Client: The surface in question is a helical stretch near the C-terminal end of an HTH cro/C1-type domain-containing protein from Eubacteriales. The binder covering it is a nanobody, and both chains are numbered sequentially from their first residue.

Target sequence: METITTGKRLKALREDRGLSQSQLAKKADINSRVLQTYEQDDRDIAGAKLKTLLKVCVALECRLEDIVTDDETLALIAAYNRR

Starting nanobody sequence: DVQLVESGGGLVQPGGSLRLSCAYSGSISNNYLMDWYRQAPGKERELVAGILTLEDLKADSTNYADSVKGRFTISRDSAKNTVYLQMNSLKPEDTAVYYCNALVVRNGLTYDYWGQGTQVTVSS

Predicted starting complex, target first:
Amino acid sequence: METITTGKRLKALREDRGLSQSQLAKKADINSRVLQTYEQDDRDIAGAKLKTLLKVCVALECRLEDIVTDDETLALIAAYNRR
Amino acid sequence: DVQLVESGGGLVQPGGSLRLSCAYSGSISNNYLMDWYRQAPGKERELVAGILTLEDLKADSTNYADSVKGRFTISRDSAKNTVYLQMNSLKPEDTAVYYCNALVVRNGLTYDYWGQGTQVTVSS
């Protein structure tokens, strides 16, 4: 089984919502070329500015933990969510 | 594949102390959140205390509900696979079933485990 990446999670969510890359970029108010770099795993969206990551999550109607793959970050998100 | 067993509950007078234990079995990563929740009759389950362990974190991160701050202390003993809740200055309002919860993160996925609970009764 392939290692799950942030790019793969992002693509799967976008496709599940029926959005093209340009449609998601417009909905999230981010640059379409930048979105492509995230989906291709050229850049990790988990390392983007918090606002950028949150705008994408809002546009996809998803949670941070649906995109982020780093185990320590996921544990931090879980702790944050439970406060 | 992870099992949690709570112990240490019982009947105690107001002002007394109890220490709850949550023993866990199975494989647990170095990235987990262990929480104590409680549920009194007719109320929703509420978070009491939590301890966050990360591979890169030099010390565990703890948090407490406002209602128990200064009275309860969460700690862990990784050699014994156990998390503790030291409960001091107990009040009748602390009467509840206490549950241990583990949120374990492994390979980009989160897993949520619950114990069966232990009764704490604070009464004269």

What does the binder meet there?

Consultant: A narrow oily strip with charge at both ends. The target's L74, A75, A78 and A79 form the strip, with acidic D71 and E72 at one end and basic R82 and R83 at the other. R9 lies alongside. The binder reaches the strip with L33 from CDR1, L52 and L54 from CDR2, and L103 and V105 from CDR3, while its D35 and D112 form salt bridges with R82. The poses and the shifts in binding discussed here are all computed; none has been measured in a lab.

Client: Take V105E first. V105 is in CDR3 and rests against the target's D71, L74 and A75. Kindly let me know what you would expect V105E to do to the strength of binding, if anything.

Consultant: Probably weaken it, so the starting design remains the best design so far. The model settles on no reliable pose, so E105 has no contacts to read. A likely reason is charge: glutamate puts a negative group where an oily side chain sat, close to the target's acidic D71.

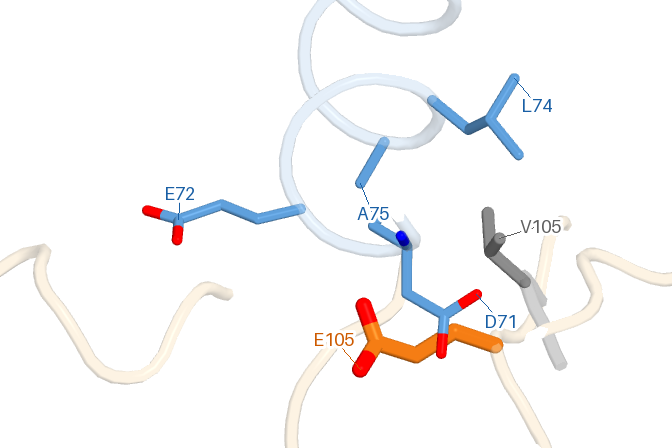
V105E, with the old side chain in gray, the new one in orange and the target's D71, E72, L74 and A75 in blue. Here and below, any dashes link polar atoms that lie close in one sampled model; the description keeps to bonds found in a majority of the models.

Client: The next variant pairs N31K with V105H. N31, in CDR1, sits against the target's D71 and E72, and V105 touches D71, L74 and A75 as before. Does the pair reduce the binder's affinity for the target?

Consultant: Yes, it is predicted to reduce it, and the starting design stays in place. Again the pose is too uncertain to show what K31 or H105 touches. Lysine facing two acids looks reasonable on charge, so the polar histidine on the oily strip may be the problem, but the pair can't be separated.

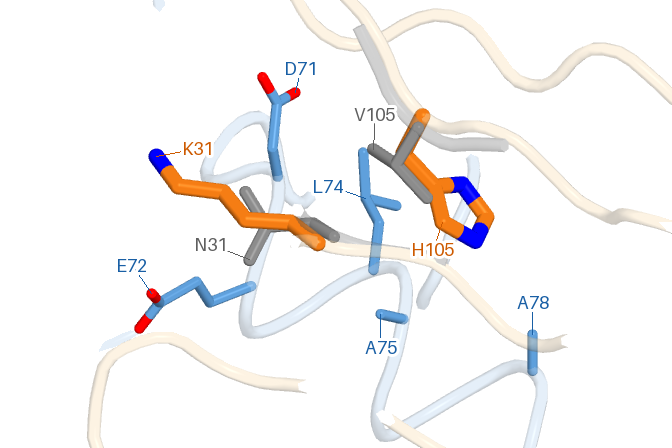
N31K and V105H, drawn with the target's D71, E72, L74, A75 and A78.

Client: Now D56Y with L103F. D56, in CDR2, makes a backbone hydrogen bond to the target's E72 and rests against it, although both side chains are negative. L103, in CDR3, lies on A78 and R82. Does this variant outperform the running best at binding?

Consultant: No, the two are predicted to perform alike, and the start is kept. F103 covers the same A78 and R82, one oily side chain replacing another. Y56 still rests against E72 but loses the backbone hydrogen bond. Any gain or loss from one change could be hidden by the other.

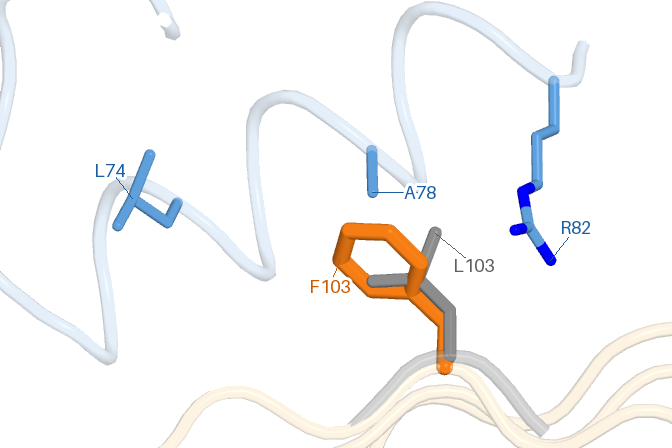
L103F, drawn with the target's L74, A78 and R82.

Client: R106N and L109Y come together, both in CDR3. R106 only grazes the target's D71, and L109 makes slight contact with R9 and L74. I'd be much obliged if you could tell me whether this pair improves the affinity of this binder for the target.

Consultant: Yes, predicted affinity improves, and by a large margin. Both changes are carried forward as the best design so far. N106 still just grazes D71, while Y109 now lies against the target's I4, which the start did not touch. The larger aromatic side chain probably helps by covering that oily residue, though this variant alone can't divide the credit.

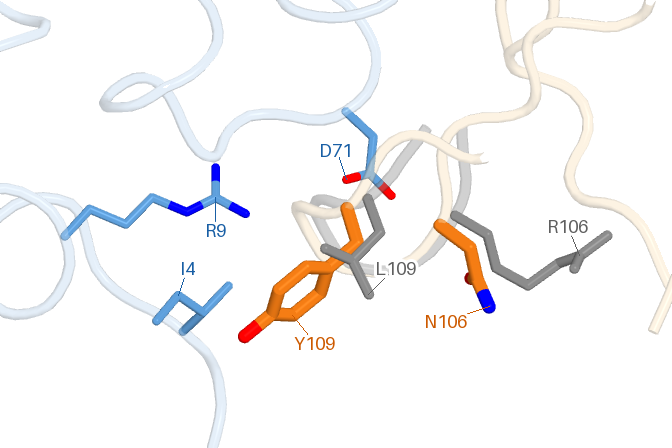
R106N and L109Y, drawn with the target's I4, R9 and D71.

Client: On that design, consider D35E with D56I. D35, in CDR1, holds a salt bridge with the target's R82. D56 keeps its backbone hydrogen bond to E72, with the two like charges close. Kindly let me know what you would expect the pair to do to the strength of binding, if anything.

Consultant: Probably weaken it a great deal, so neither change is kept. E35 retains the salt bridge with R82, but I56 hardly meets E72, and the backbone hydrogen bonds from positions 55 and 56 to E72 both disappear. An oily side chain beside an acid is a poor match, yet the longer acid at 35 may also be costly. The variant doesn't say which matters more.

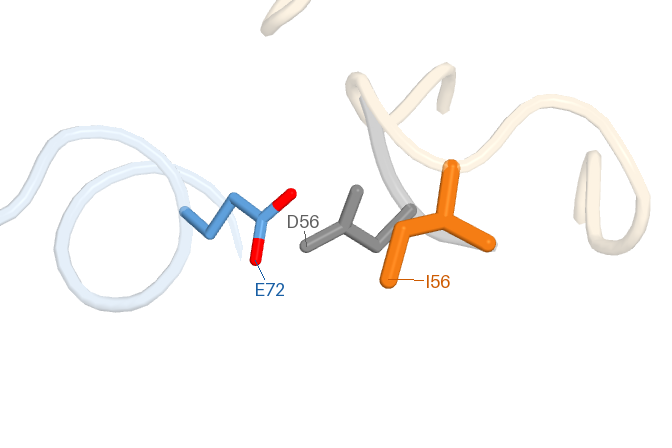
D56I, drawn with the target's E72.

Client: T110G is a single change in CDR3. T110 does little more than brush the target's L74. Does T110G reduce the binder's affinity for the target?

Consultant: Yes, it is predicted to reduce it, and T110 stays. G110 has no lasting contact with the target, while the binder's L47 gains one with R82. So small a contact hardly explains the drop. Glycine's extra flexibility in the loop is one possible cause.

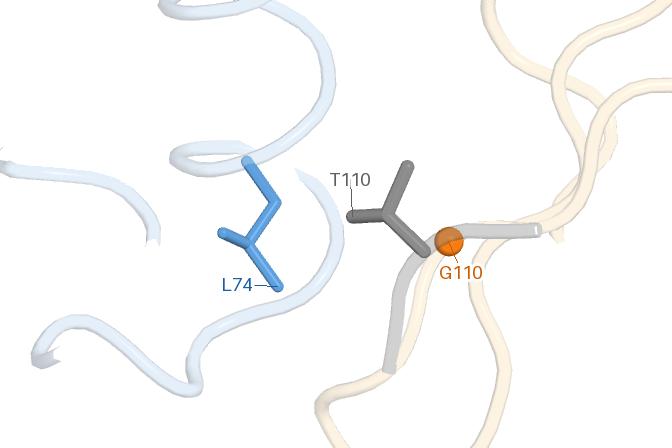
T110G, drawn with the target's L74.

Client: Next is N31V, in CDR1, where N31 lies against the target's D71 and E72. Does the N31V variant outperform the running best at binding?

Consultant: No, they are predicted to perform alike, so N31 remains. V31 has no steady contact, but its neighbor Y32 moves onto D71, E72 and A75. Elsewhere, N107 loses its backbone hydrogen bond to D71 and V105 loses its contact with A75. The new tyrosine contacts may offset those losses.

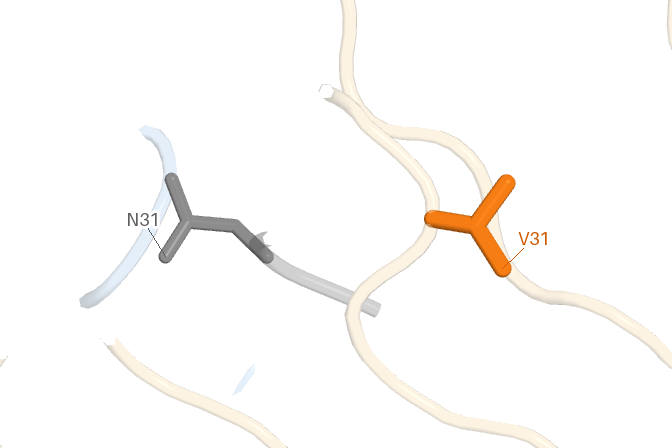
N31V, with the old binder laid onto the new pose; no target residue is close enough to be drawn.

Client: Y109Q returns to the CDR3 tyrosine that rests against the target's I4. I'd be much obliged if you could tell me whether Y109Q improves the affinity of this binder for the target.

Consultant: No, predicted affinity drops, and Y109 is kept. Q109 loses I4 and has only faint contact with R9 and L74. A polar side chain is probably a poor partner for oily I4.

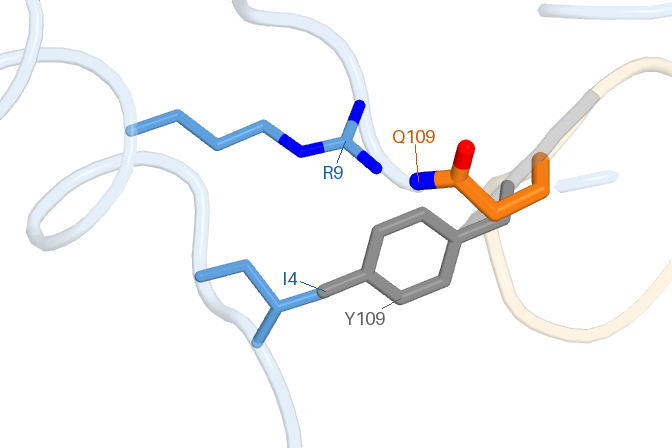
Y109Q, drawn with the target's I4 and R9.

Client: Y109I keeps that position oily but gives up the aromatic ring that lies on I4. Kindly let me know what you would expect Y109I to do to the strength of binding, if anything.

Consultant: Probably weaken it, so Y109 stays again. I109 also loses I4 and merely skims L74. Being oily is evidently not enough in the model; the tyrosine's greater size seems to matter too.

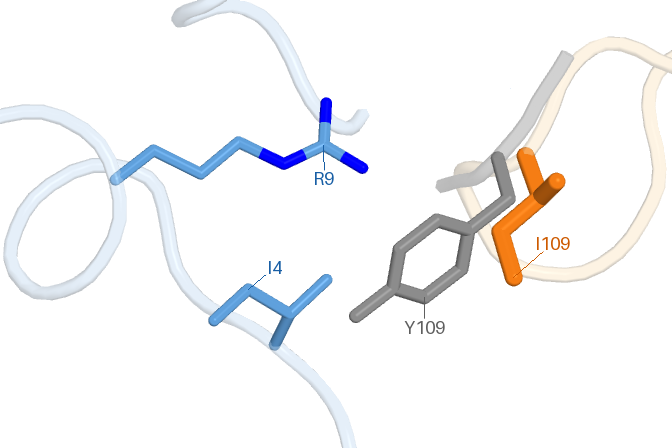
Y109I, drawn with the target's I4 and R9.

Client: The next variant joins G108T to Y109T. G108, in CDR3, makes backbone hydrogen bonds to the target's R9 and D71, and Y109 covers I4. Does this pair reduce the binder's affinity for the target?

Consultant: Yes, it is predicted to reduce it, and both original residues stay. T108 keeps the backbone hydrogen bond to D71, adds a hydrogen bond to R9 and touches I4 and T69. T109, however, has no steady contact, and L52 and N63 lose theirs with A75 and R83. Losing the large tyrosine is a likely part of the cost, but G108T is not tested alone.

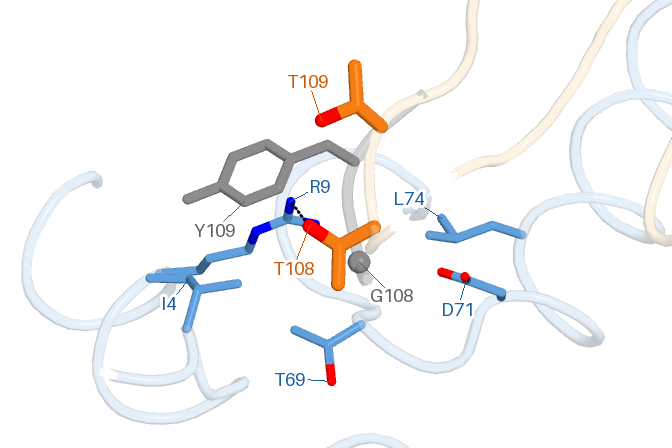
G108T and Y109T, drawn with the target's I4, R9, T69, D71 and L74.

Client: D56G removes the CDR2 side chain whose negative charge sits near the target's E72. D56 also has its backbone hydrogen bond to E72. Does the D56G variant outperform the running best at binding?

Consultant: No, they are predicted to perform alike, so D56 remains. G56 keeps the backbone hydrogen bond, though neighboring E55 loses its own to E72. Relief from the like charges may be balanced by the lost contacts.

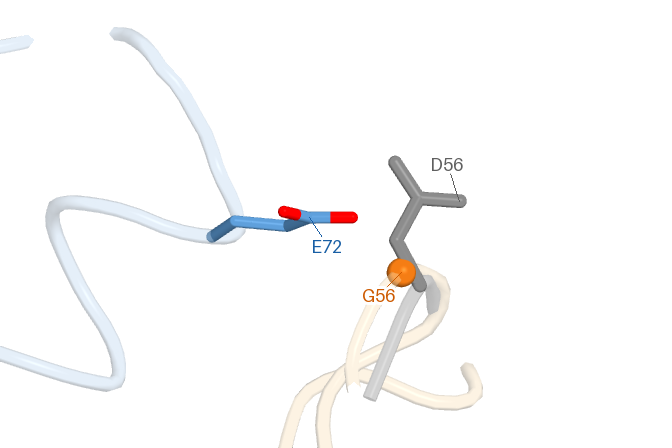
D56G, drawn with the target's E72.

Client: D56S takes away the same charge but leaves a small polar side chain facing E72. I'd be much obliged if you could tell me whether D56S improves the affinity of this binder for the target.

Consultant: Yes, predicted affinity improves, and D56S joins R106N and L109Y in the best design so far. S56 keeps the backbone hydrogen bond to E72 and adds another hydrogen bond to it. Since glycine also removes the charge without a gain, serine's ability to hydrogen-bond probably makes the difference.

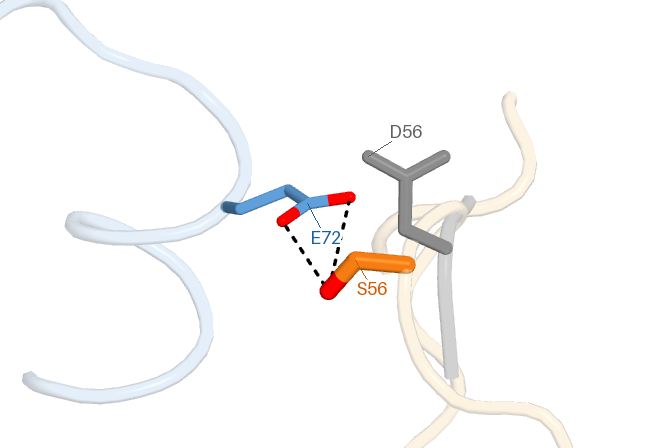
D56S, drawn with the target's E72.

Client: L33I is a subtle swap in CDR1. L33 sits on the target's A78, A79 and R82. Kindly let me know what you would expect L33I to do to the strength of binding, if anything.

Consultant: Probably weaken it, so L33 stays. I33 touches the same three residues, and the only listed loss is L52's contact with A79. The contacts explain little here; isoleucine's different shape may fit less well among the small alanines.

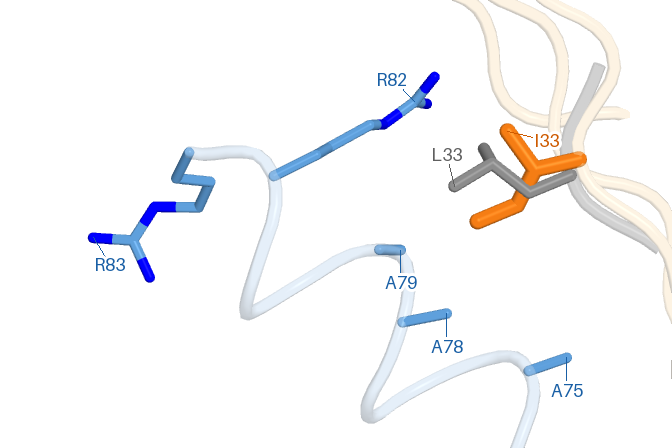
L33I, drawn with the target's A75, A78, A79, R82 and R83.

Client: T110Y puts a large aromatic residue in CDR3 where T110 only skims L74. Does T110Y reduce the binder's affinity for the target?

Consultant: No, it is predicted to raise it, and Y110 is carried forward in the best design so far. Y110 rests against the target's E65, L74 and A78, and its side chain hydrogen-bonds to the backbone of L74. L33 gains A75, while L103 gives up A78. Tyrosine probably suits the spot because it offers both a broad oily face and a polar group.

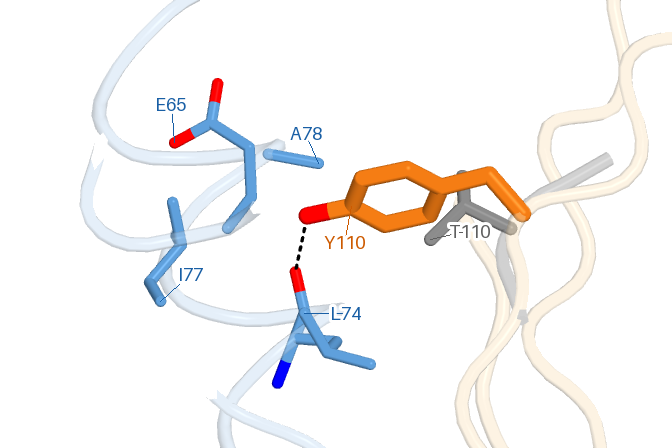
T110Y, drawn with the target's E65, L74, I77 and A78.

Client: N31S and N106V come as a pair. N31, in CDR1, touches the target's D71 and E72, while N106, in CDR3, just grazes D71. Does this variant outperform the running best at binding?

Consultant: No, they are predicted to perform alike, and both asparagines stay. S31 keeps D71 but loses E72, and V106 grazes D71 much as N106 did. Both positions look tolerant, although opposing effects could cancel.

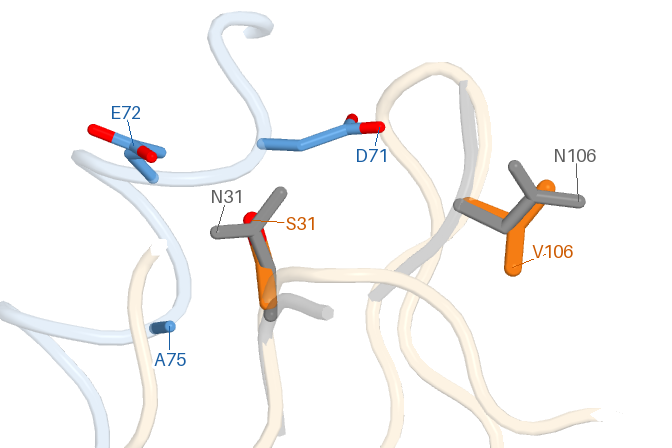
N31S and N106V, drawn with the target's D71, E72 and A75.

Client: Y110V trades the new CDR3 tyrosine for a smaller oily residue. Y110 covers E65, L74 and A78 and hydrogen-bonds to the backbone of L74. I'd be much obliged if you could tell me whether Y110V improves the affinity of this binder for the target.

Consultant: No, predicted affinity drops, so Y110 is kept. V110 holds on to L74 alone, and elsewhere L33 loses A75 and S61 loses its backbone hydrogen bond to R83. Valine is probably too small to cover the same area, and it can't replace the side chain's hydrogen bond.

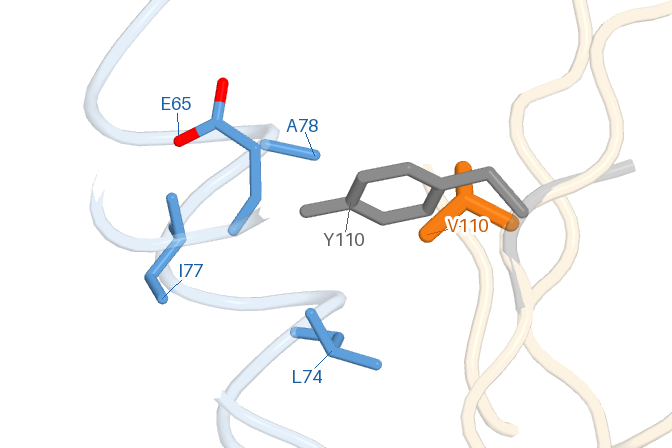
Y110V, drawn with the target's E65, L74, I77 and A78.

Client: L33G with Y110H changes CDR1 and CDR3 together. L33 now sits on the target's A75, A78 and A79, and Y110 has the contacts just described. Kindly let me know what you would expect the pair to do to the strength of binding, if anything.

Consultant: Probably weaken it severely, so neither change is kept. G33 has no steady contact, and H110 only brushes A78 and R82. Y32 moves onto D71, E72 and A75, but N31 and L52 lose contacts. Removing a large oily side chain from the strip likely hurts, though the two changes can't be weighed separately.

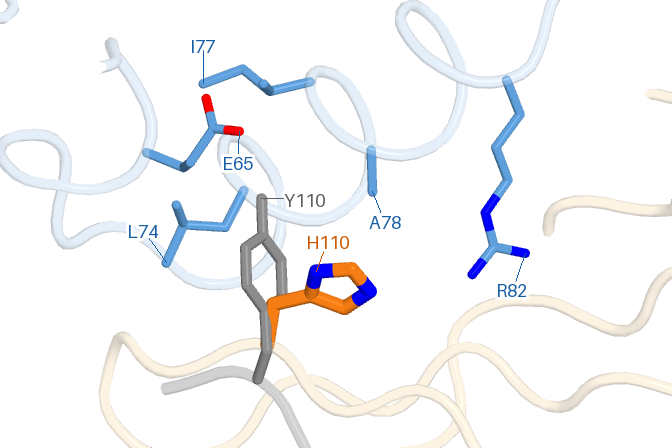
Y110H, drawn with the target's E65, L74, I77, A78 and R82.

Client: Which design stands as the overall best, then?

Consultant: The one carrying D56S, R106N, L109Y and T110Y, which is predicted to bind far better than the start.

Final nanobody sequence: DVQLVESGGGLVQPGGSLRLSCAYSGSISNNYLMDWYRQAPGKERELVAGILTLESLKADSTNYADSVKGRFTISRDSAKNTVYLQMNSLKPEDTAVYYCNALVVNNGYYYDYWGQGTQVTVSS

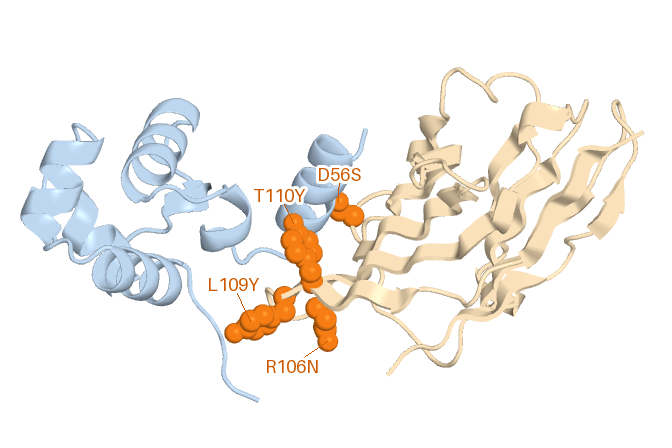
The whole final complex, with the target in pale blue, the binder in pale orange and the side chains that differ from the start shown as orange spheres.

Client: What does this target want from a binder?

Consultant: The predictions favor oily side chains along the helical strip. Position 33 does best with leucine: isoleucine is worse, and glycine fares badly in a pair. Position 105 favors valine; glutamate is worse, as is histidine alongside N31K. L52 and L54 also cover the strip, but no variant changes them.

In CDR3, large aromatics are favored at two neighboring positions. Y109 reaches I4, and glutamine or isoleucine there loses that contact and ranks lower. Y110 covers L74 and its surroundings, where valine and glycine do worse.

Facing the acidic E72, position 56 favors a small, uncharged residue that can hydrogen-bond. Serine beats aspartate, while glycine only matches it. At the basic end, D35 pairs with R82. Keeping aspartate there seems prudent, though D35E is tried only beside D56I.

Positions 31 and 106 appear forgiving, so they offer less to work with. The things to avoid are charge or polarity on the oily strip, and small side chains where a tyrosine covers the surface. Whether any of these designs really binds remains unknown.